Scientist: This site on the aldehyde-activating protein mixes acidic loop residues and exposed backbone with hydrophobic patches and basic side chains. How does a small helical binder satisfy such a varied surface?

The target sequence is MICQKQLQGKYNALNFVNWKIAGGKMSEIAKGKCLCGRVKYNVKINEEPVYAGLCHCKDCQRYTGTAFASSLMVLKTDIEISGDLKFYGKVTDRGTIMKRGFCPNCGSNVLCKSEGWKKFYVLSAGTLDEPEVYKPSVNIYTRNAQPHALAAGDLRQFEGPMERQK

The starting minibinder, 77 residues long, is NKADKAFASSLITLEELDARLKLFIERIKKAKSEFEKQRVLPQFKANREYYAESNEDFKKRFEKAYKEMKEYFEKNQ

Predicted structure:
């Protein structure tokens, strides 16, 4: 039996170890990182996440530089993060500040936090090593959706780089 | 604040919430050990933490689901 006080200096790492020792096969542990690898995380992925969705609002488009943010909400206590994140805060249309986090070395958008949901982070699902663990169920702010966001499957498709025709 | 609560309650319908709560209850009923039951409770608590205070009908659903899950624990102990 391991005393909690004896483990405080290694609490996050030992939390995952203790969880596995207790037979934690029912919840998956997923990994993610920024482009350069300096920011990394381990996270419990729940089969019934609080929120997993695609946000088409203009702030999310600007934050990601893409058509929408692919967002996965997790409890702060379910994720272990290493490396330095920087945050940019902006007041949302709901009147609270959302802080959008990124790796200061490579710019990867990693996660957001907000005064409106203090116990949670929202992960940028593109930073997950295995994308199949992310199962979005909702599109929000579709009034701001870029035209191509719903038509991406209709474009010409290449499994690799665009090939030269013979 | 009230805008954040309204946003949270807009992310899931009552019908979707009921279906999700039914899944939590089913997993508890099918669990063969205390350890398996403990895999469901953190997911339930995370959902409750976010949604229950956003809408009174949601809060009542979480209370009802928890009572059913707890009663099943007591019947099987």
């Amino acid at each position: 039996m391991i005393c909690q006080k004896q483990l405080q200096g290694k609490y996050n790492a030992l939390n995952f170890v203790n969880w596995k020792i207790a037979g934690g096969k029912m919840s998956e542990i997923a990994k993610g990182k920024c482009l350069c690898g300096r920011v990394k995380y381990n996270v419990k992925i729940n089969e019934e996440p609080v929120y997993a969705g695609l946000c088409h609002c203009k702030d999310c488009q600007r934050y990601t530089g893409t058509a929408f943010a692919s967002s996965l909400m997790v409890l702060k206590t379910d994720i272990e993060i290493s490396g330095d994140l920087k945050f940019y805060g902006k007041v949302t249309d709901r009147g609270t500040i959302m802080k959008r986090g990124f790796c200061p070395n490579c710019g990867s958008n990693v996660l957001c936090k907000s005064e409106g949901w203090k116990k949670f982070y929202v992960l940028s699902a593109g930073t997950l090593d295995e994308p199949e663990v992310y199962k979005p169920s909702v599109n929000i702010y579709t009034r701001n959706a870029q035209p191509h966001a719903l038509a991406a499957g209709d474009l010409r498709q290449f499994e690799g780089p665009m090939e030269r025709q013979k | 604040n009230k805008a954040d609560k309204a946003f949270a309650s807009s992310l899931i319908t009552l019908e979707e919430l009921d279906a999700r709560l039914k899944l939590f209850i089913e997993r508890i009923k099918k669990a063969k050990s205390e350890f398996e039951k403990q895999r469901v409770l953190p997911q339930f608590k995370a959902n409750r933490e976010y949604y229950a205070e956003s809408n009174e009908d949601f809060k009542k659903r979480f209370e009802k689901a928890y009572k059913e899950m707890k009663e099943y624990f007591e019947k099987n102990q």

Colleague: We can compare swaps one at a time against the running best. All the structures and outcomes are computed, with each predicted complex judged at its interface, and none is measured.

Scientist: Does the binder's F35→E variant retain less predicted affinity than the start?

Colleague: No, it retains about the same. On helix 3, F35 rests against target A22, G23 and G24, whereas glutamate only grazes target S27. The pose shifts and binder Q43 meets target E47, which may offset the loss. The start remains the running best.

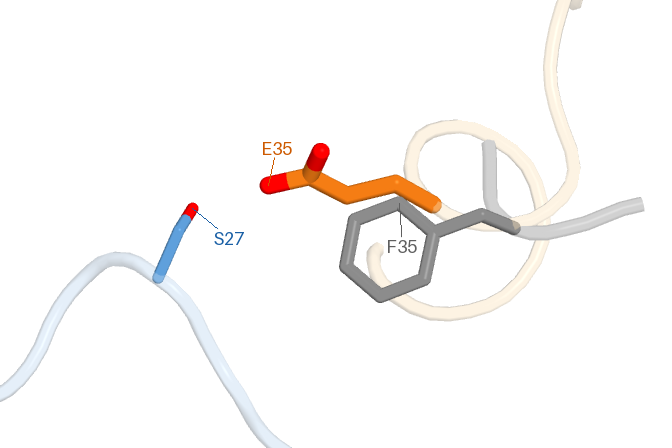
F35→E near target S27, with the old binder laid onto the new pose, the old side chain gray, the new one orange and target residues blue. These views use one predicted model apiece and draw its polar contacts as dashes; only those that persist from model to model count as bonds in the text.

Scientist: With A46→V, is modelled binding tightened or loosened?

Colleague: Loosened, by the look of it. This helix 3 alanine sits against target L75. A branched side chain may crowd that spot, and valine also suits helices less well, but the variant has no reliable pose to support either explanation.

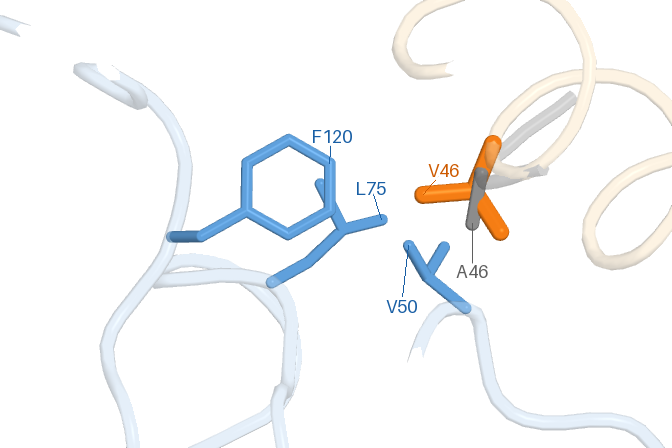
A46→V beside target V50, L75 and F120.

Scientist: What happens to binding in the R20→K variant?

Colleague: It is predicted to fall sharply. From helix 2, R20 lies against target E48, forms a salt bridge with it and hydrogen-bonds to the backbone of target P49. The lysine variant cannot be placed with confidence. I infer that charge alone is insufficient, and that arginine's reach and multiple hydrogen-bond donors matter.

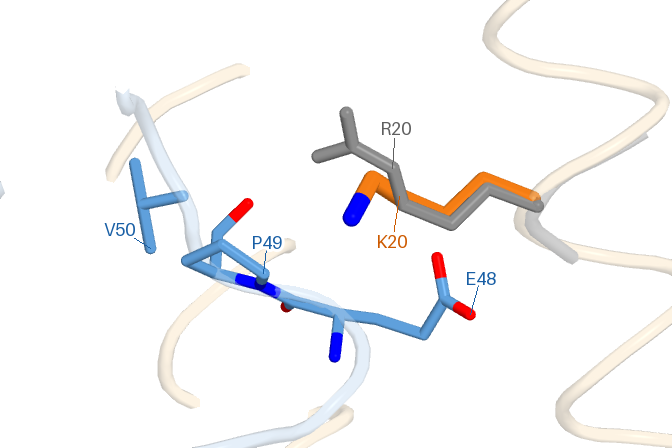
R20→K laid onto the earlier pose, with target E48, P49 and V50.

Scientist: Is the N1→W variant expected to retain less affinity than the running best?

Colleague: Yes, far less. N1, in the binder's terminal loop, only brushes target R94 and T96. Tryptophan yields no dependable pose, and those faint contacts don't explain so large a loss.

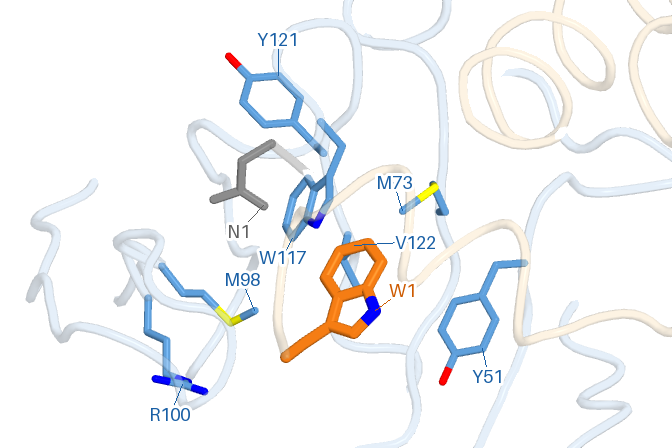
N1→W laid onto the earlier pose, with target residues including Y51, M73 and W117.

Scientist: Does L11→F tighten or loosen predicted binding?

Colleague: It appears to loosen it. L11 on helix 1 leans on target Y51. Phenylalanine is also hydrophobic, but its larger, rigid ring may fit poorly there. That is tentative, since the variant's placement is uncertain.

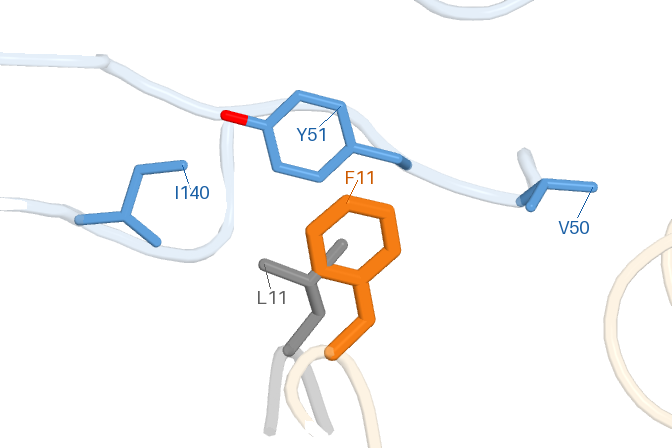
L11→F with target V50, Y51 and I140.

Scientist: What becomes of computed binding with R39→K?

Colleague: It likely stays put. Arginine on helix 3 lies against target W19, while lysine forms a salt bridge with target E28 in a shifted pose. Binder Q38 now meets target W19, and binder L41 and Y66 reach target F16. However, binder R27 loses its packing against target E47, and binder F35 leaves target A22 and G23. The exchanges seem to cancel.

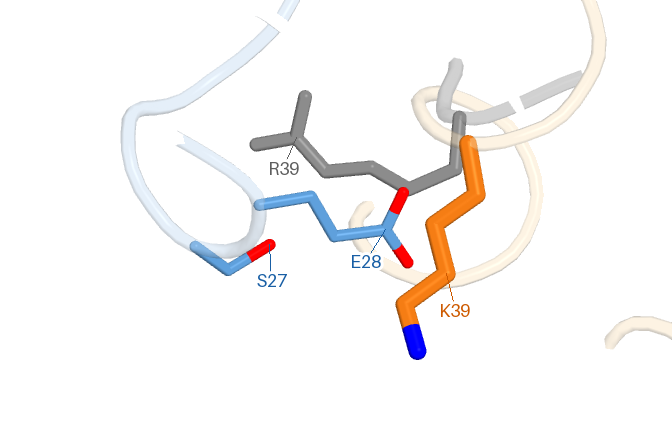
R39→K with target S27 and E28, the old binder laid onto the new pose.

Scientist: Does the Y50→F variant retain less modelled affinity?

Colleague: No, it holds more, and becomes the running best. Either ring on helix 3 nestles among target V50, M73, W117 and F120, a largely nonpolar patch that may prefer a ring without a hydroxyl. The pose also shifts, bringing binder F7 against target W117 and binder L11 against target I140, while binder F35 leaves target A22, G23 and G24. The added helix 1 packing could contribute too.

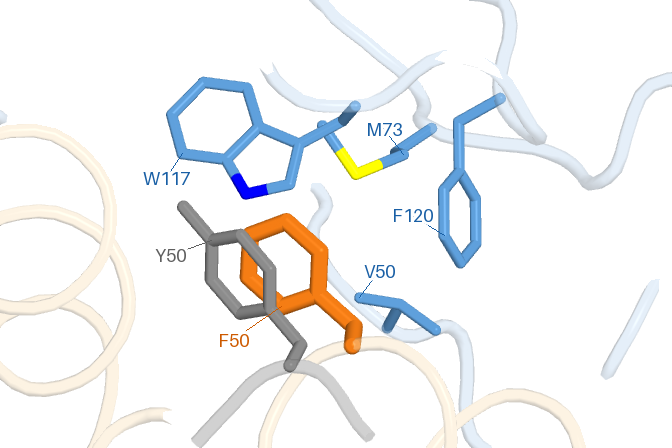
Y50→F among target V50, M73, W117 and F120.

Scientist: With F73→Y added, is predicted binding tightened or loosened?

Colleague: Seemingly neither, so the swap is not kept. Neither residue touches the target steadily from helix 4. Elsewhere, binder F35 meets target K25, and binder R39 and Q43 make polar contacts with target E47, without evident benefit.

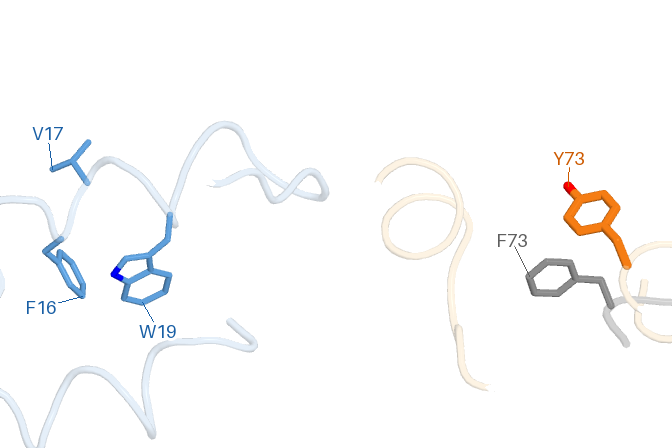
F73→Y with target F16, V17 and W19.

Scientist: What happens to modelled binding in the P42→E variant?

Colleague: It likely goes up, making this the running best. Proline on helix 3 has no lasting target contact, while glutamate touches target L14, though it also approaches the like charge of target D78. The pose shifts and binder F35 regains target A22, G23 and G24. Binder R39 loses a salt bridge to target E28, and binder Q43 a hydrogen bond to the backbone of target E48. With such mixed contacts, the benefit may come from removing a proline, which interrupts helical hydrogen bonding.

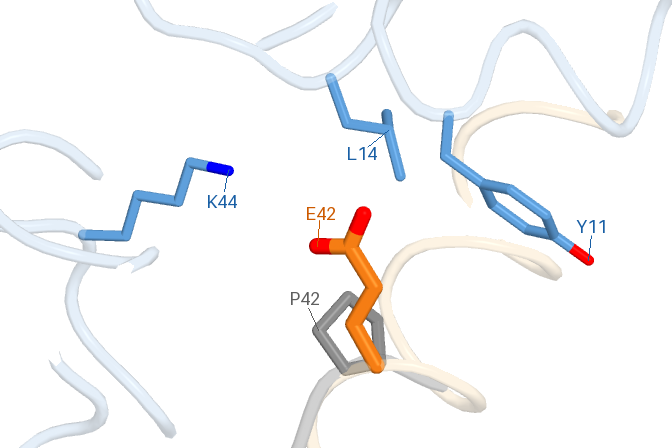
P42→E with target Y11, L14 and K44, the old binder laid onto the new pose.

Scientist: Does L23→R leave less predicted affinity than that running best has?

Colleague: No, it gives more, and is carried forward. Leucine on helix 2 hardly reaches target E48, whereas arginine forms a salt bridge with it. A long, positive side chain plausibly suits this acidic loop. Binder N1 also gains a hydrogen bond to the backbone of target R94.

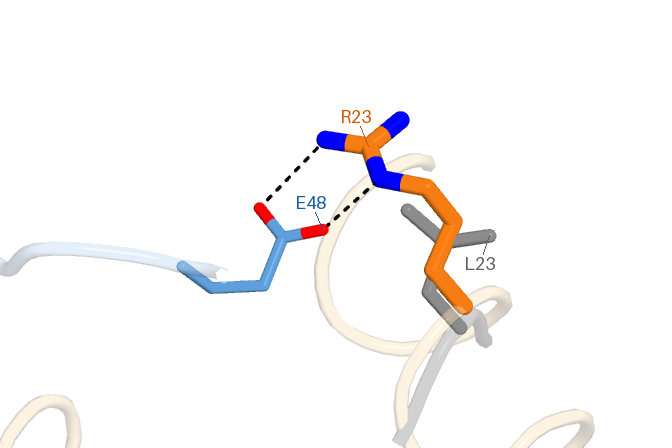
L23→R beside target E48.

Scientist: With R27→K, is computed binding tighter or looser?

Colleague: Apparently neither, so R27 stays. Arginine on helix 2 rests against target E47, and lysine forms salt bridges with target E47 and E48. Binder Q43 loses its hydrogen bond to the backbone of target I45, perhaps offsetting the new charge pairs.

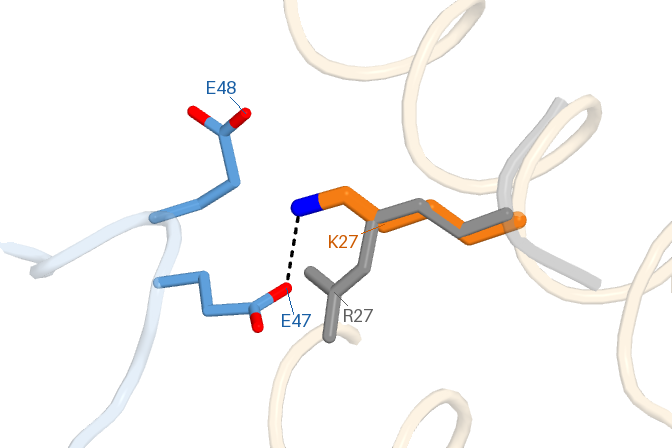
R27→K beside target E47 and E48.

Scientist: How does binding respond to Q43→E?

Colleague: It is expected to stay put. On helix 3, glutamine touches target N46 and hydrogen-bonds to the target backbone at I45 and E47. Glutamate touches target N46 and E47 and bonds to the backbone at E47 and E48. The loop seems to accommodate either arrangement, and the running best keeps Q43.

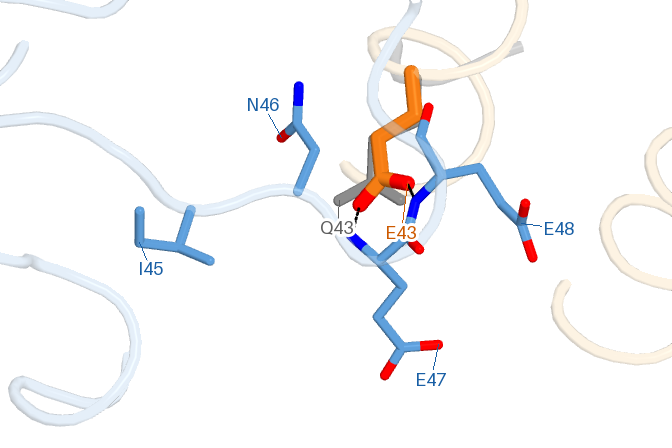
Q43→E along target I45, N46, E47 and E48.

Scientist: Does the E49→Y variant retain less computed affinity?

Colleague: No, about the same, and it is set aside. Both helix 3 residues lie against target K119 and F120. Tyrosine gives up the salt bridge to K119, and binder Q43 loses its backbone bonds to target I45 and E47. The ring's broad surface may compensate.

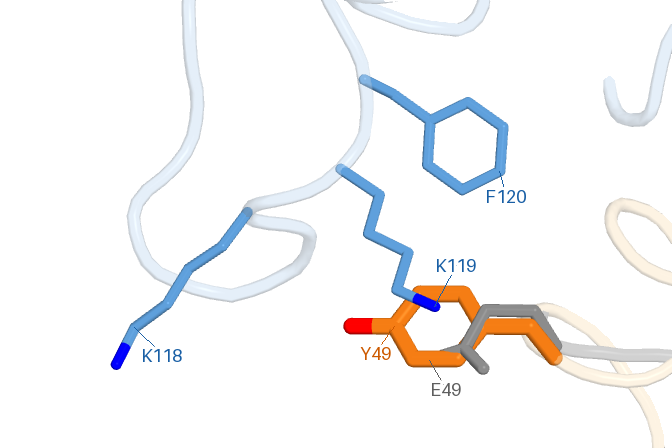
E49→Y with target K118, K119 and F120.

Scientist: With F7→Y, is modelled binding tightened or loosened?

Colleague: Loosened, it seems. On helix 1, F7 fits against target R94, W117 and I140, and tyrosine loses I140. Binder N1 also loses its bond to the backbone of target R94, and binder D4 its contact with target W117. The hydroxyl may be hard to accommodate without moving the ring.

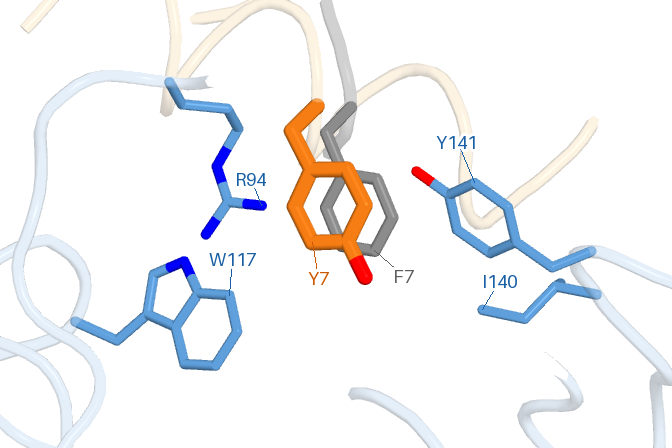
F7→Y among target R94, W117, I140 and Y141.

Scientist: What happens to predicted binding in the R23→H variant?

Colleague: It likely goes down. Histidine touches target E48 and hydrogen-bonds to it, but the salt bridge is gone. Binder F7 also loses target I140, and binder Q43 its backbone bonds to target I45 and E47. A shorter, mostly neutral side chain seems a poorer partner for that carboxylate.

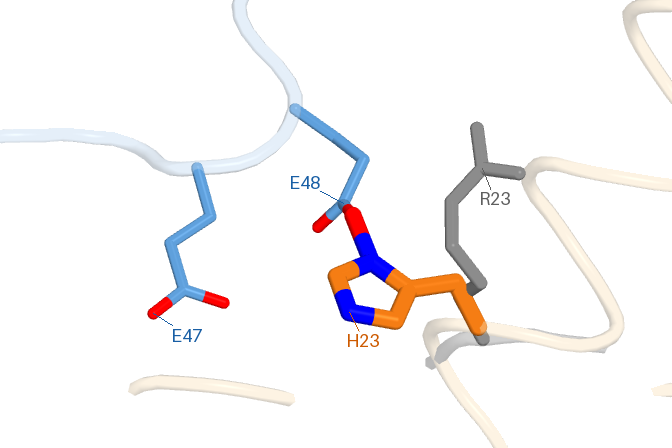
R23→H beside target E47 and E48.

Scientist: Is the R23→A variant expected to retain less affinity than the running best?

Colleague: Yes, it retains less. Alanine scarcely contacts target E48, and binder Q43 loses its backbone bond to target I45. Leucine, histidine and alanine all trail arginine here, which suggests the salt bridge is what counts.

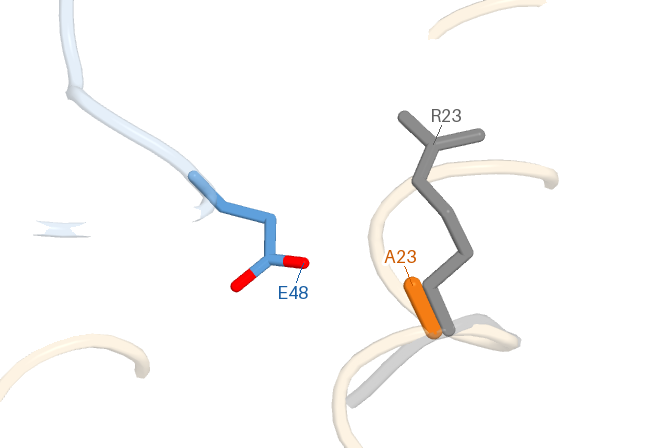
R23→A beside target E48.

Scientist: Does F7→I tighten or loosen computed binding?

Colleague: It looks to loosen it. Isoleucine keeps target R94 but loses target W117 and I140. Binder N1 and A3 lose their contacts with target R94, and binder Q43 its backbone bond to target I45. Taken with tyrosine, this suggests a preference for a broad, wholly nonpolar ring.

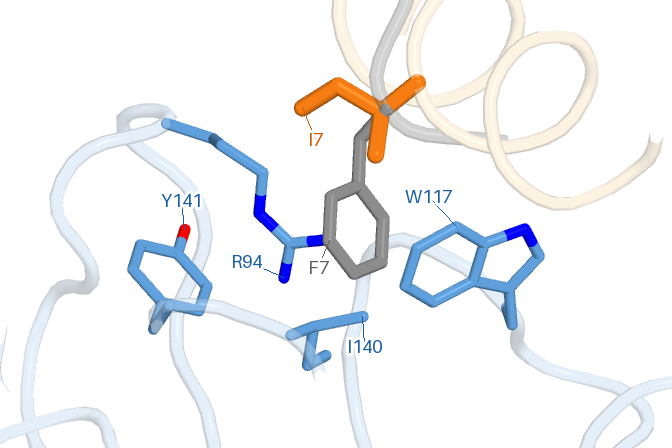
F7→I among target R94, W117, I140 and Y141.

Scientist: What does R20→M do to modelled binding?

Colleague: It likely lowers it. Methionine still lies against target E48, but makes neither the salt bridge nor the bond to the backbone of target P49. Binder Q43 loses its backbone bonds to target I45 and E47, and binder E49 leaves target F120. Since neither lysine's charge nor methionine's packing suffices, arginine's guanidinium group probably matters.

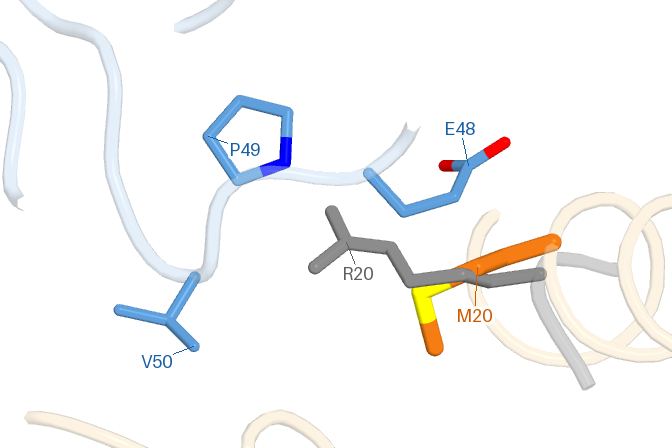
R20→M with target E48, P49 and V50.

Scientist: Which design comes out best overall?

Colleague: The one carrying Y50→F, P42→E and L23→R. It is predicted to bind far better than the start, with a confidently modelled interface.

Its sequence is NKADKAFASSLITLEELDARLKRFIERIKKAKSEFEKQRVLEQFKANREFYAESNEDFKKRFEKAYKEMKEYFEKNQ

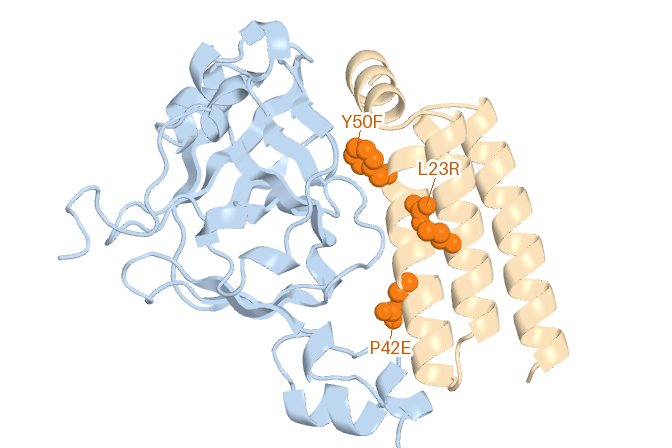
The whole final complex, with the target pale blue, the binder pale orange and side chains that differ from the start as orange spheres.

Scientist: So what does this target want from a binder?

Colleague: The predictions favor arginines at binder positions 20 and 23, both pairing with target E48, with R20 also reaching the backbone of target P49. They favor phenylalanine at binder position 7, against target R94, W117 and I140, and at binder position 50, against target V50, M73, W117 and F120. Glutamate is preferred to proline at binder position 42, possibly for the helix's sake. Binder positions 27, 35, 39, 43, 49 and 73 each tolerate the one alternative tried.

On the binder, the predictions argue against enlarging A46 to valine or L11 to phenylalanine, putting tryptophan at position 1, or replacing R20 or R23. They also disfavor isoleucine at position 7 and a hydroxyl on the ring at either 7 or 50.